A protein surface built from helices and lined with leucine, isoleucine, methionine and phenylalanine poses a problem of fit. Such greasy side chains offer plenty to bury but little directional chemistry to hold a partner in one orientation, and the polar groups among them need either water or a hydrogen-bonding partner. That is the problem at this site on GrpE from Mycoplasmatota, and the binder is a helical miniprotein of 75 residues.

Target sequence: MKEKDKDKLKEKPVEETTENTLEETKTPSTVDEKLEGIQRELEGVKDKYLRALAEMENFKKRNSEELKRERKYAAQPIADKLIDQLEVFEQALNIQTEDANFKNFLYGFKMIKDMLFNVLVDEGVKKINLVPGDAFDPNTMEPIEAIYDPNQPENTIIKVVKNGYMFKDRLLRPVTVVINQKPETEEQSETKNENLDGNVA

Starting binder: SEEAALRLYAEIFRQLLRFARGGSPVARRALRELRRALSQQFSERQTERLVRAMRAFGSEDDFREFARLARRVAQ

Every structure and every effect on binding described here is a computational prediction, with nothing measured. All mutations are in the binder. The starting design has no convincing placement on the target, so at first there are no dependable contacts to reason from.

The first design combines L31->E and E33->R in helix 2 with A70->R in helix 4, and it is predicted to bind more weakly than the start. It loses a hydrophobic side chain, reverses one charge and adds two others. The binder still finds no clear position, so the loss cannot be traced to any one mutation.

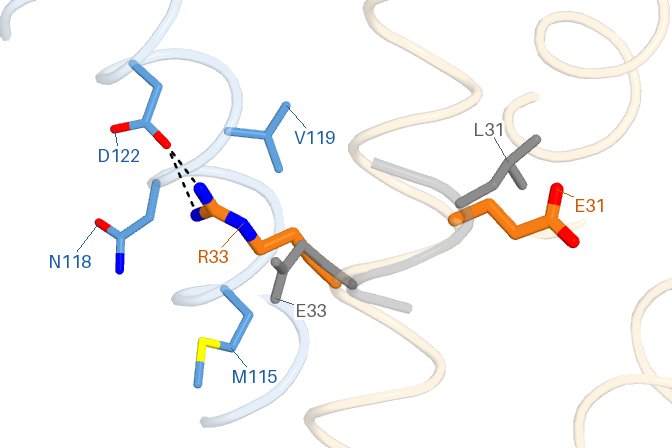
Binder mutations E33->R and L31->E with target M115, N118, V119 and D122; in the close-ups, old side chains are gray, new ones orange and target residues blue. Here and below, any dashes link polar atoms that lie close in one sampled model; the text goes by what most predictions agree on, which may be fewer bonds.

E33->W, alone, is predicted to be tolerated, performing about like the start. A large aromatic ring replaces an acid on helix 2, but the extra hydrophobic surface does not settle the binder onto the target. The mutation is not kept.

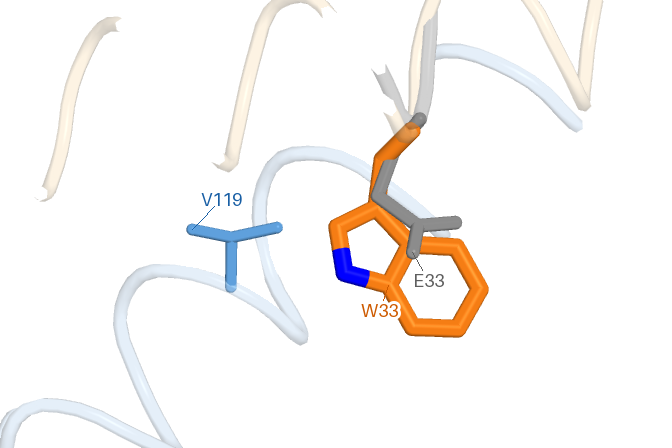
E33->W in the binder, shown with target V119.

A27->I, R29->V and A30->T together are predicted to be damaging. All three put β-branched side chains into one short stretch of helix 2. Such residues suit helices less well than alanine or arginine do, which may contribute, though there is no reliable complex to check that against.

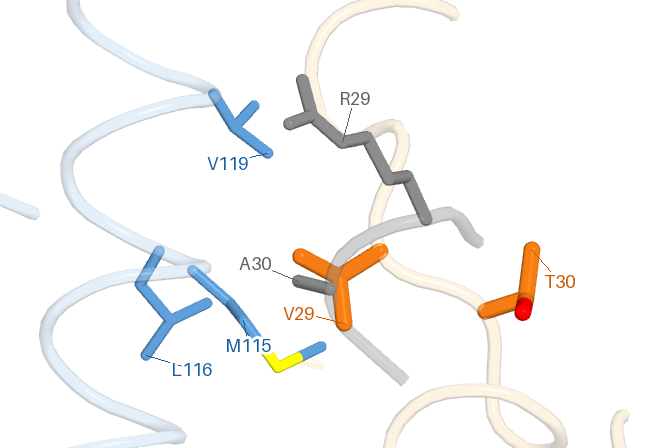
R29->V and A30->T with target M115, L116 and V119, the old binder laid onto the new pose.

With A27->W, A37->I and Q41->V, the binder is expected to bind more weakly. Helix 2 becomes greasier at three places, and two small alanines give way to much larger residues, yet the placement remains uncertain. Simply adding hydrophobic bulk does not appear to be enough.

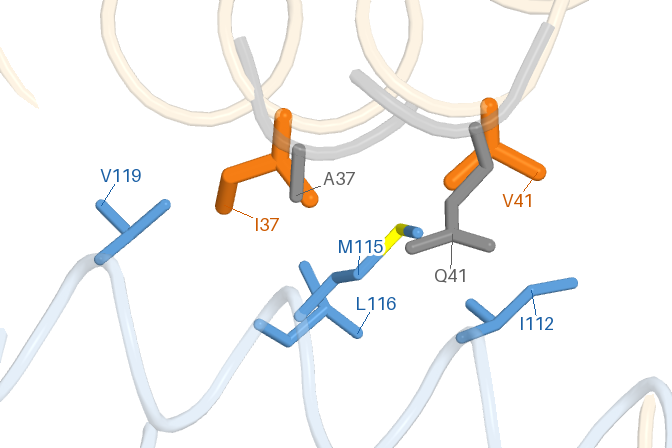
A37->I and Q41->V with target I112, M115, L116 and V119, the old binder laid onto the new pose.

The next design carries S24->N in the loop before helix 2, plus A27->V and Q41->P within that helix. It is predicted to be damaging. Proline lacks the backbone NH that a helix uses for hydrogen bonding, making it one suspect, but the three effects cannot be separated and no binding mode emerges.

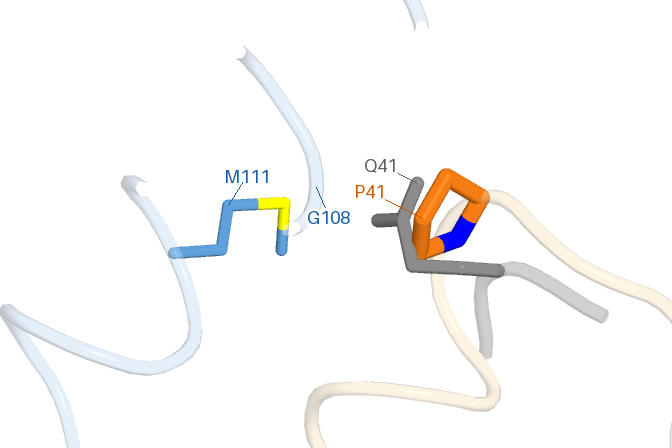
Binder mutation Q41->P beside target G108 and M111.

L34->M, in helix 2, is predicted to be tolerated, with no real gain or loss. Methionine is about as large as leucine and more flexible, so this is a mild change. The way the binder docks is still unresolved, and leucine stays.

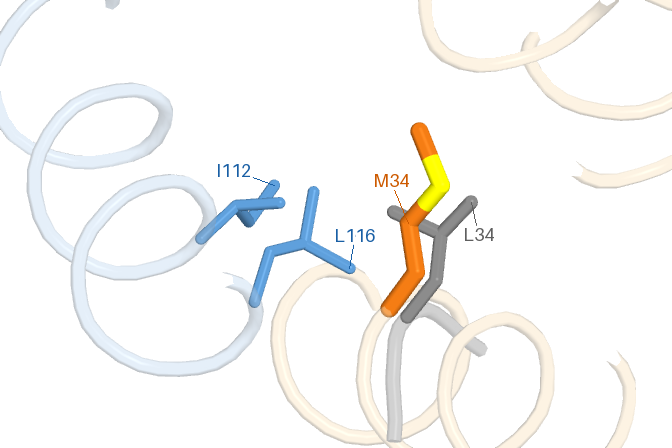
L34->M in the binder, with target I112 and L116.

In helix 1, F19->Y is also predicted to be neutral. Tyrosine preserves the ring and adds a hydroxyl, which brings the binder no closer to a definite position. The starting sequence remains the best design so far.

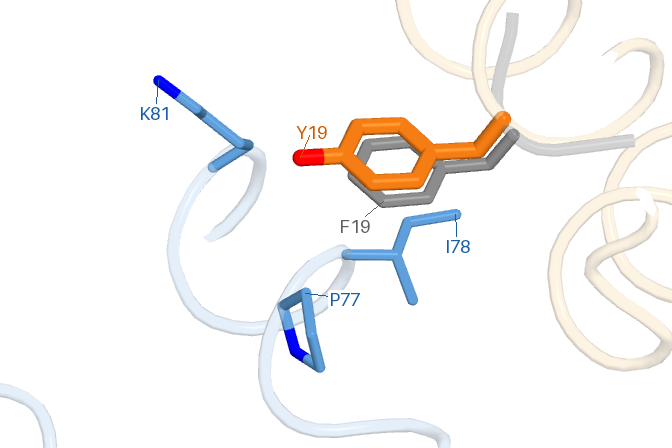
Binder mutation F19->Y alongside target P77, I78 and K81.

A27->E is predicted to weaken binding. This single mutation makes a small, nonpolar position early in helix 2 both larger and negatively charged. Either property could be the trouble, and the models are too uncertain to tell which.

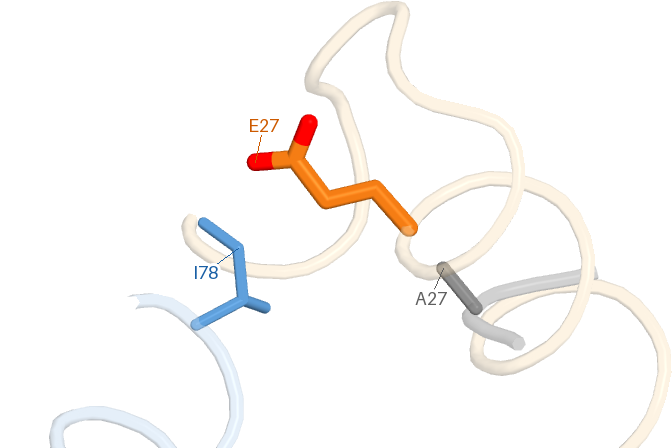
A27->E in the binder, shown with target I78.

One residue earlier, V26->A is predicted to be damaging. Alanine generally favors a helix more than valine does, so the loss of two methyl groups' worth of hydrophobic surface seems the likelier cause. No trustworthy contacts are available to confirm it.

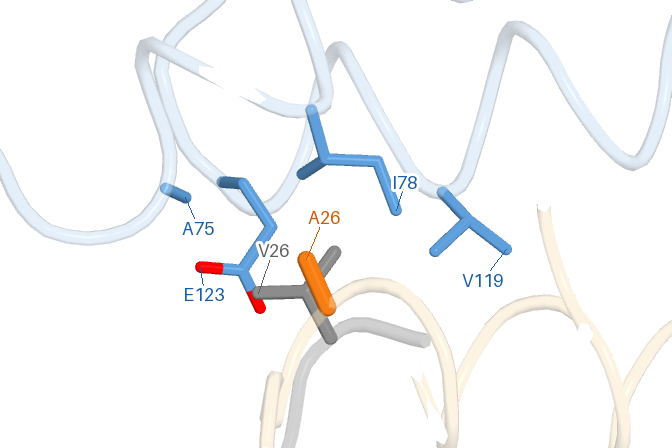
Binder mutation V26->A with target A75, I78, V119 and E123.

A27->V, now by itself, gives a design predicted to bind more weakly, again without a settled placement. Valine is uncharged, so charge cannot be the whole story at this position. Both valine and glutamate are bigger than alanine, which suggests that room is limited.

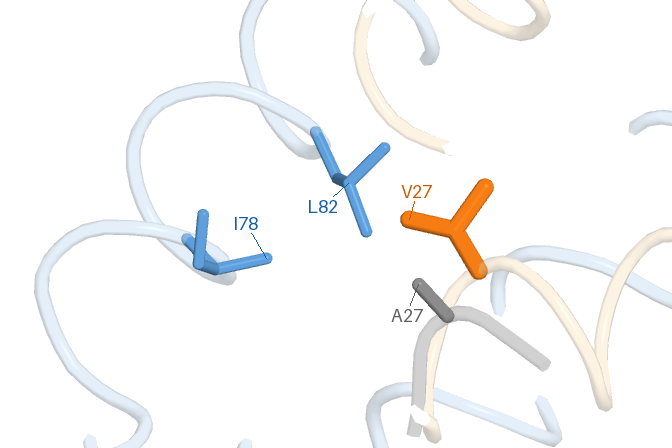
A27->V in the binder, with target I78 and L82.

At the start of helix 1, E2->F is predicted to be tolerated and leaves the design about level with the start. Swapping an acid for an aromatic ring at this end fails to anchor the binder, and the mutation is not carried forward.

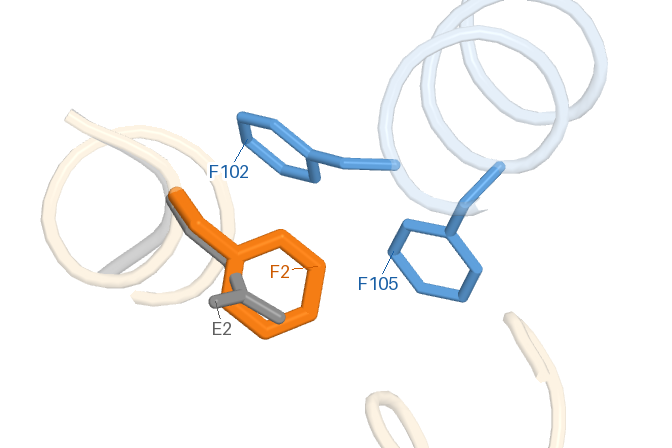
Binder mutation E2->F with target F102 and F105.

R29->I, in helix 2, is predicted to be advantageous. The binder now takes up a credible position on the target, with I29 resting against target V119. A compact hydrocarbon plausibly suits that valine better than a long, charged arginine does, although one contact may not explain why the whole complex settles. Valine was tried here earlier in a design that lost ground, but two other mutations came with it. R29->I is kept, and this becomes the best design so far.

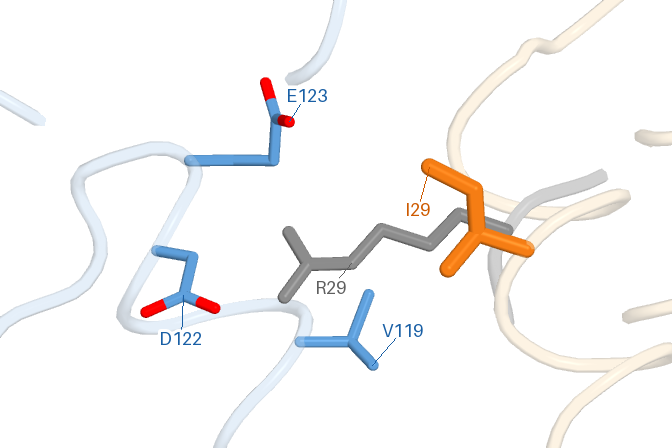
R29->I in the binder, with target V119, D122 and E123.

Adding E2->D, Q41->H and F42->M is predicted to be damaging. Before these mutations, binder E2 hydrogen-bonds to target T97 and lies against target F102, though close to the like charge of target D99. Binder Q41 touches target M111, and F42, in the loop after helix 2, nestles among target F105, G108, F109 and I112. Afterwards the complex is no longer well defined. Losing a ring with so many neighbors is a plausible cause, but the shorter acid or the histidine could also be responsible.

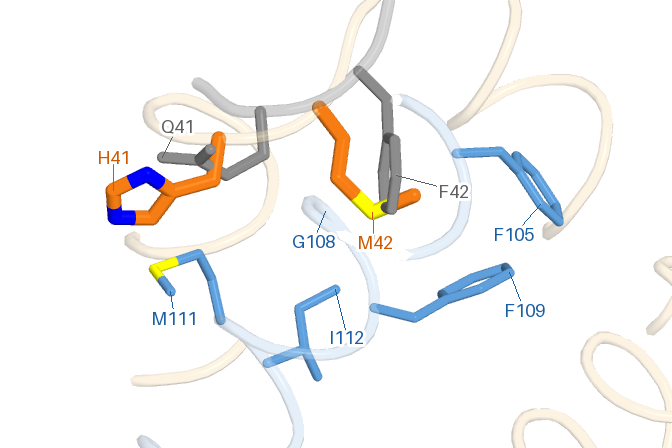
Binder mutations F42->M and Q41->H with target F105, G108, F109, M111 and I112.

Q15->S, in helix 1, is predicted to bind far more tightly than the best design so far. The glutamine only grazes target K81 and L82, whereas the serine forms a hydrogen bond with target Q85. Elsewhere, binder E11 gains a backbone hydrogen bond to the same Q85, and binder R49 comes to lie against target F105. The shorter side chain probably lets helix 1 seat better while putting a hydroxyl where the target's amide can use it. Hydrogen bonds are directional, so they could help fix the orientation of an otherwise greasy interface. S15 joins I29 in the best design so far.

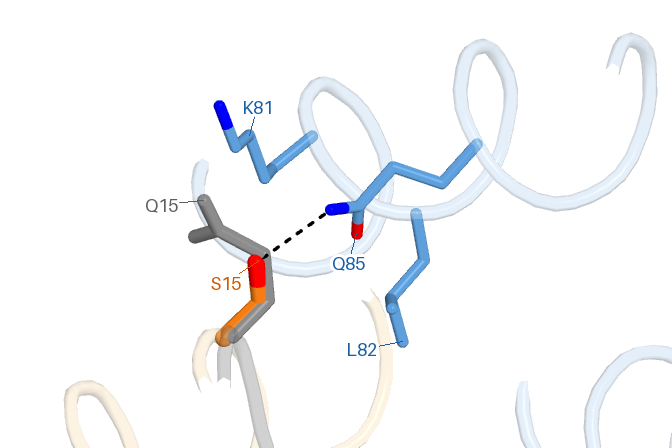
Q15->S in the binder, with target K81, L82 and Q85.

The next design brings L8->P and Y9->F in helix 1 together with V51->L in helix 3, and it is predicted to be advantageous. Binder P8 touches target V88 and F89 just as leucine did, and F9 keeps the tyrosine's partners, target F89 and F109. Position 51 has no consistent contact with the target before or after, while binder Q41 picks up a contact with target G108.

These largely unchanged contacts do not explain the gain. Removing a hydroxyl from between two phenylalanines makes chemical sense, and proline is a surprise inside a helix, but no mutation is tested alone and none can take the credit. All three are carried forward.

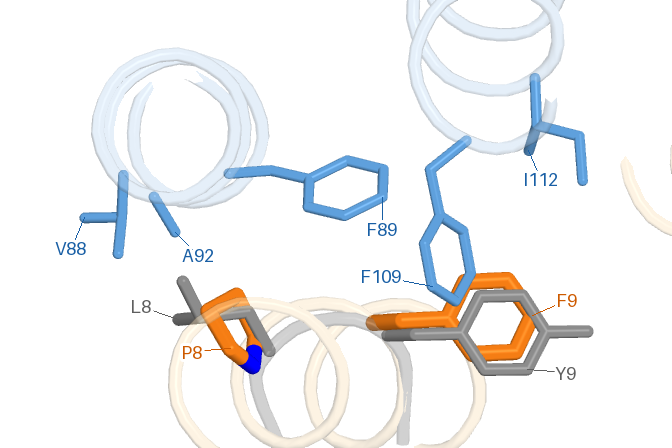
Binder mutations L8->P and Y9->F with target V88, F89, A92, F109 and I112.

S24->P, A27->E and Q41->F yield a design predicted to bind far more weakly. In the best design so far, binder S24 and A27 just brush target I78, while Q41 sits against target G108 and M111. With the mutations, the binder loses its defined position. A27->E was already unfavorable alone in the starting sequence, and a charge beside an isoleucine is a poor match. A stiffer loop or a bulky ring at position 41 may add to the damage.

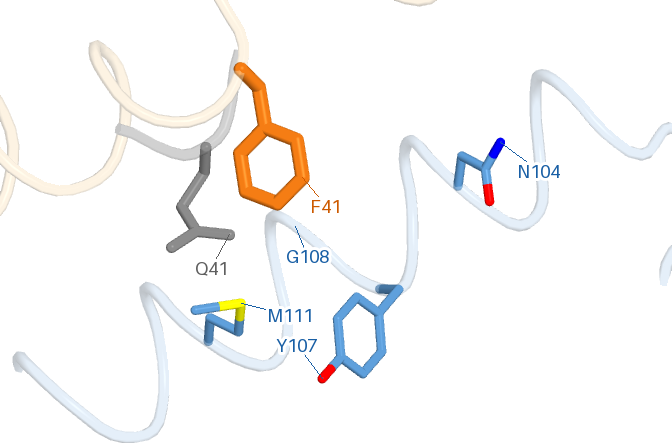
Q41->F in the binder, with target N104, Y107, G108 and M111.

I12->E and F19->S in helix 1, along with A37->L in helix 2, are predicted to be severely damaging. Binder I12 had been lodged against target Q85, L86 and F89, and F19 had covered target P77, I78 and K81. Binder A37 had only light contact with target I112 and M115. No dependable complex survives the change. The design puts a charge into one mostly hydrophobic patch, strips a ring from another and may crowd a third, and any of these could account for the loss.

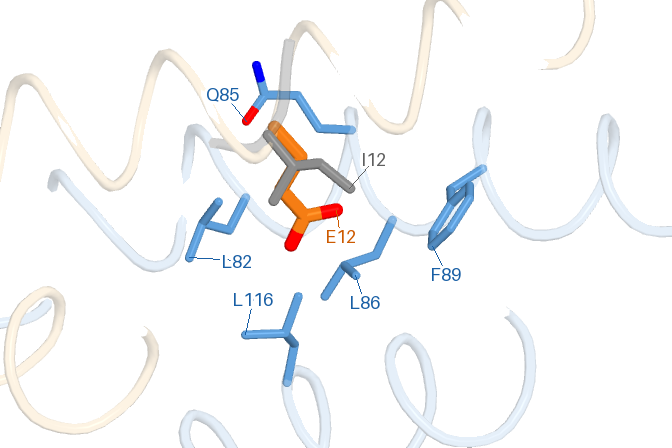
I12->E with target L82, Q85, L86, F89 and L116, the variant laid onto the earlier design's pose.

A27->M is predicted to bind far more weakly. Locally it looks like a gain, since alanine scarcely reaches target I78 and methionine presses against both I78 and L82. But binder F19 loses its contact with target P77, V26 with target I78, and L34 with target I112. At the other end, binder E2 gains packing and a hydrogen bond with target T97, while approaching the negative charge of target D99. The longer side chain seems to act as a wedge that shifts the binder off its other contacts. That fits every replacement tried at position 27: all are larger than alanine, and every design carrying one fares worse.

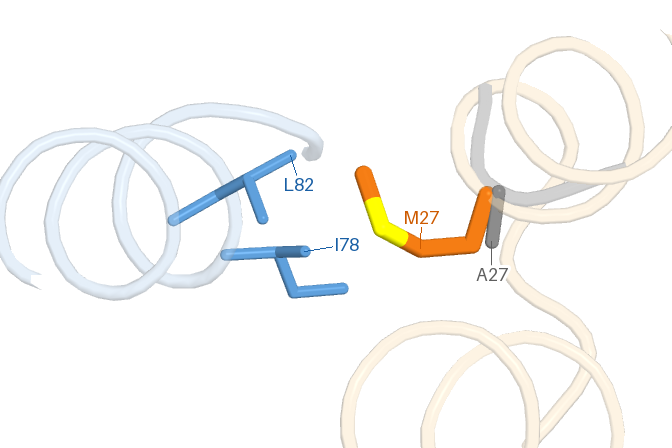
Binder mutation A27->M with target I78 and L82.

The best design overall carries L8->P, Y9->F, Q15->S, R29->I and V51->L. It is predicted to bind far more tightly than the start, with a confidently modelled interface.

Final binder: SEEAALRPFAEIFRSLLRFARGGSPVARIALRELRRALSQQFSERQTERLLRAMRAFGSEDDFREFARLARRVAQ

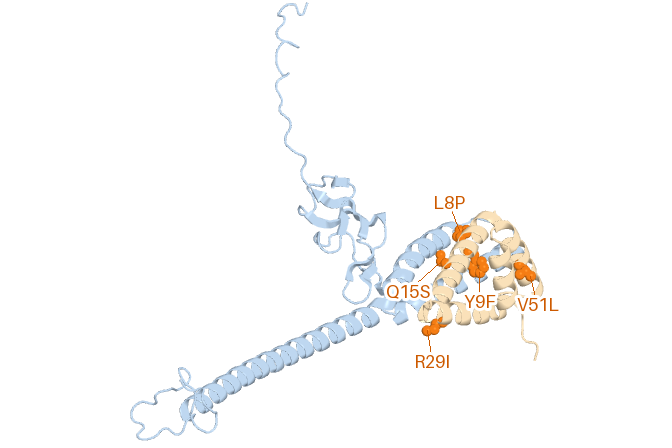
The whole final complex, with the target pale blue, the binder pale orange and the side chains that differ from the start as orange spheres.

The predictions favor a binder that lays a long hydrophobic face along the target's helices. In the final model, binder P8, F9 and I12 gather around target F89, while A5, L6, F9, F42 and L50 cover target F109, and L6, F42, Q46 and L50 meet target F105. Further along, binder L16 contacts target L82, F19 and V26 share target I78, and L34 lies on target I112 and M115. These roles come mostly from the modelled contacts, and they suggest aromatic rings at 9, 19 and 42, with aliphatic side chains at 12, 16, 26 and 34.

The clearest single-mutation gains are a small hydrogen-bonding serine at binder position 15, facing target Q85, and isoleucine in place of arginine at 29, although the latter's contact with target V119 is not a steady feature of the final model. The predictions also favor keeping alanine at 27 and not trimming V26. They argue against bulk or charge at 27 and, less certainly because the mutations came in groups, against polar residues at 12 and 19 or replacing Q41 and F42. On this surface, a larger side chain can gain a contact of its own while costing the binder several others.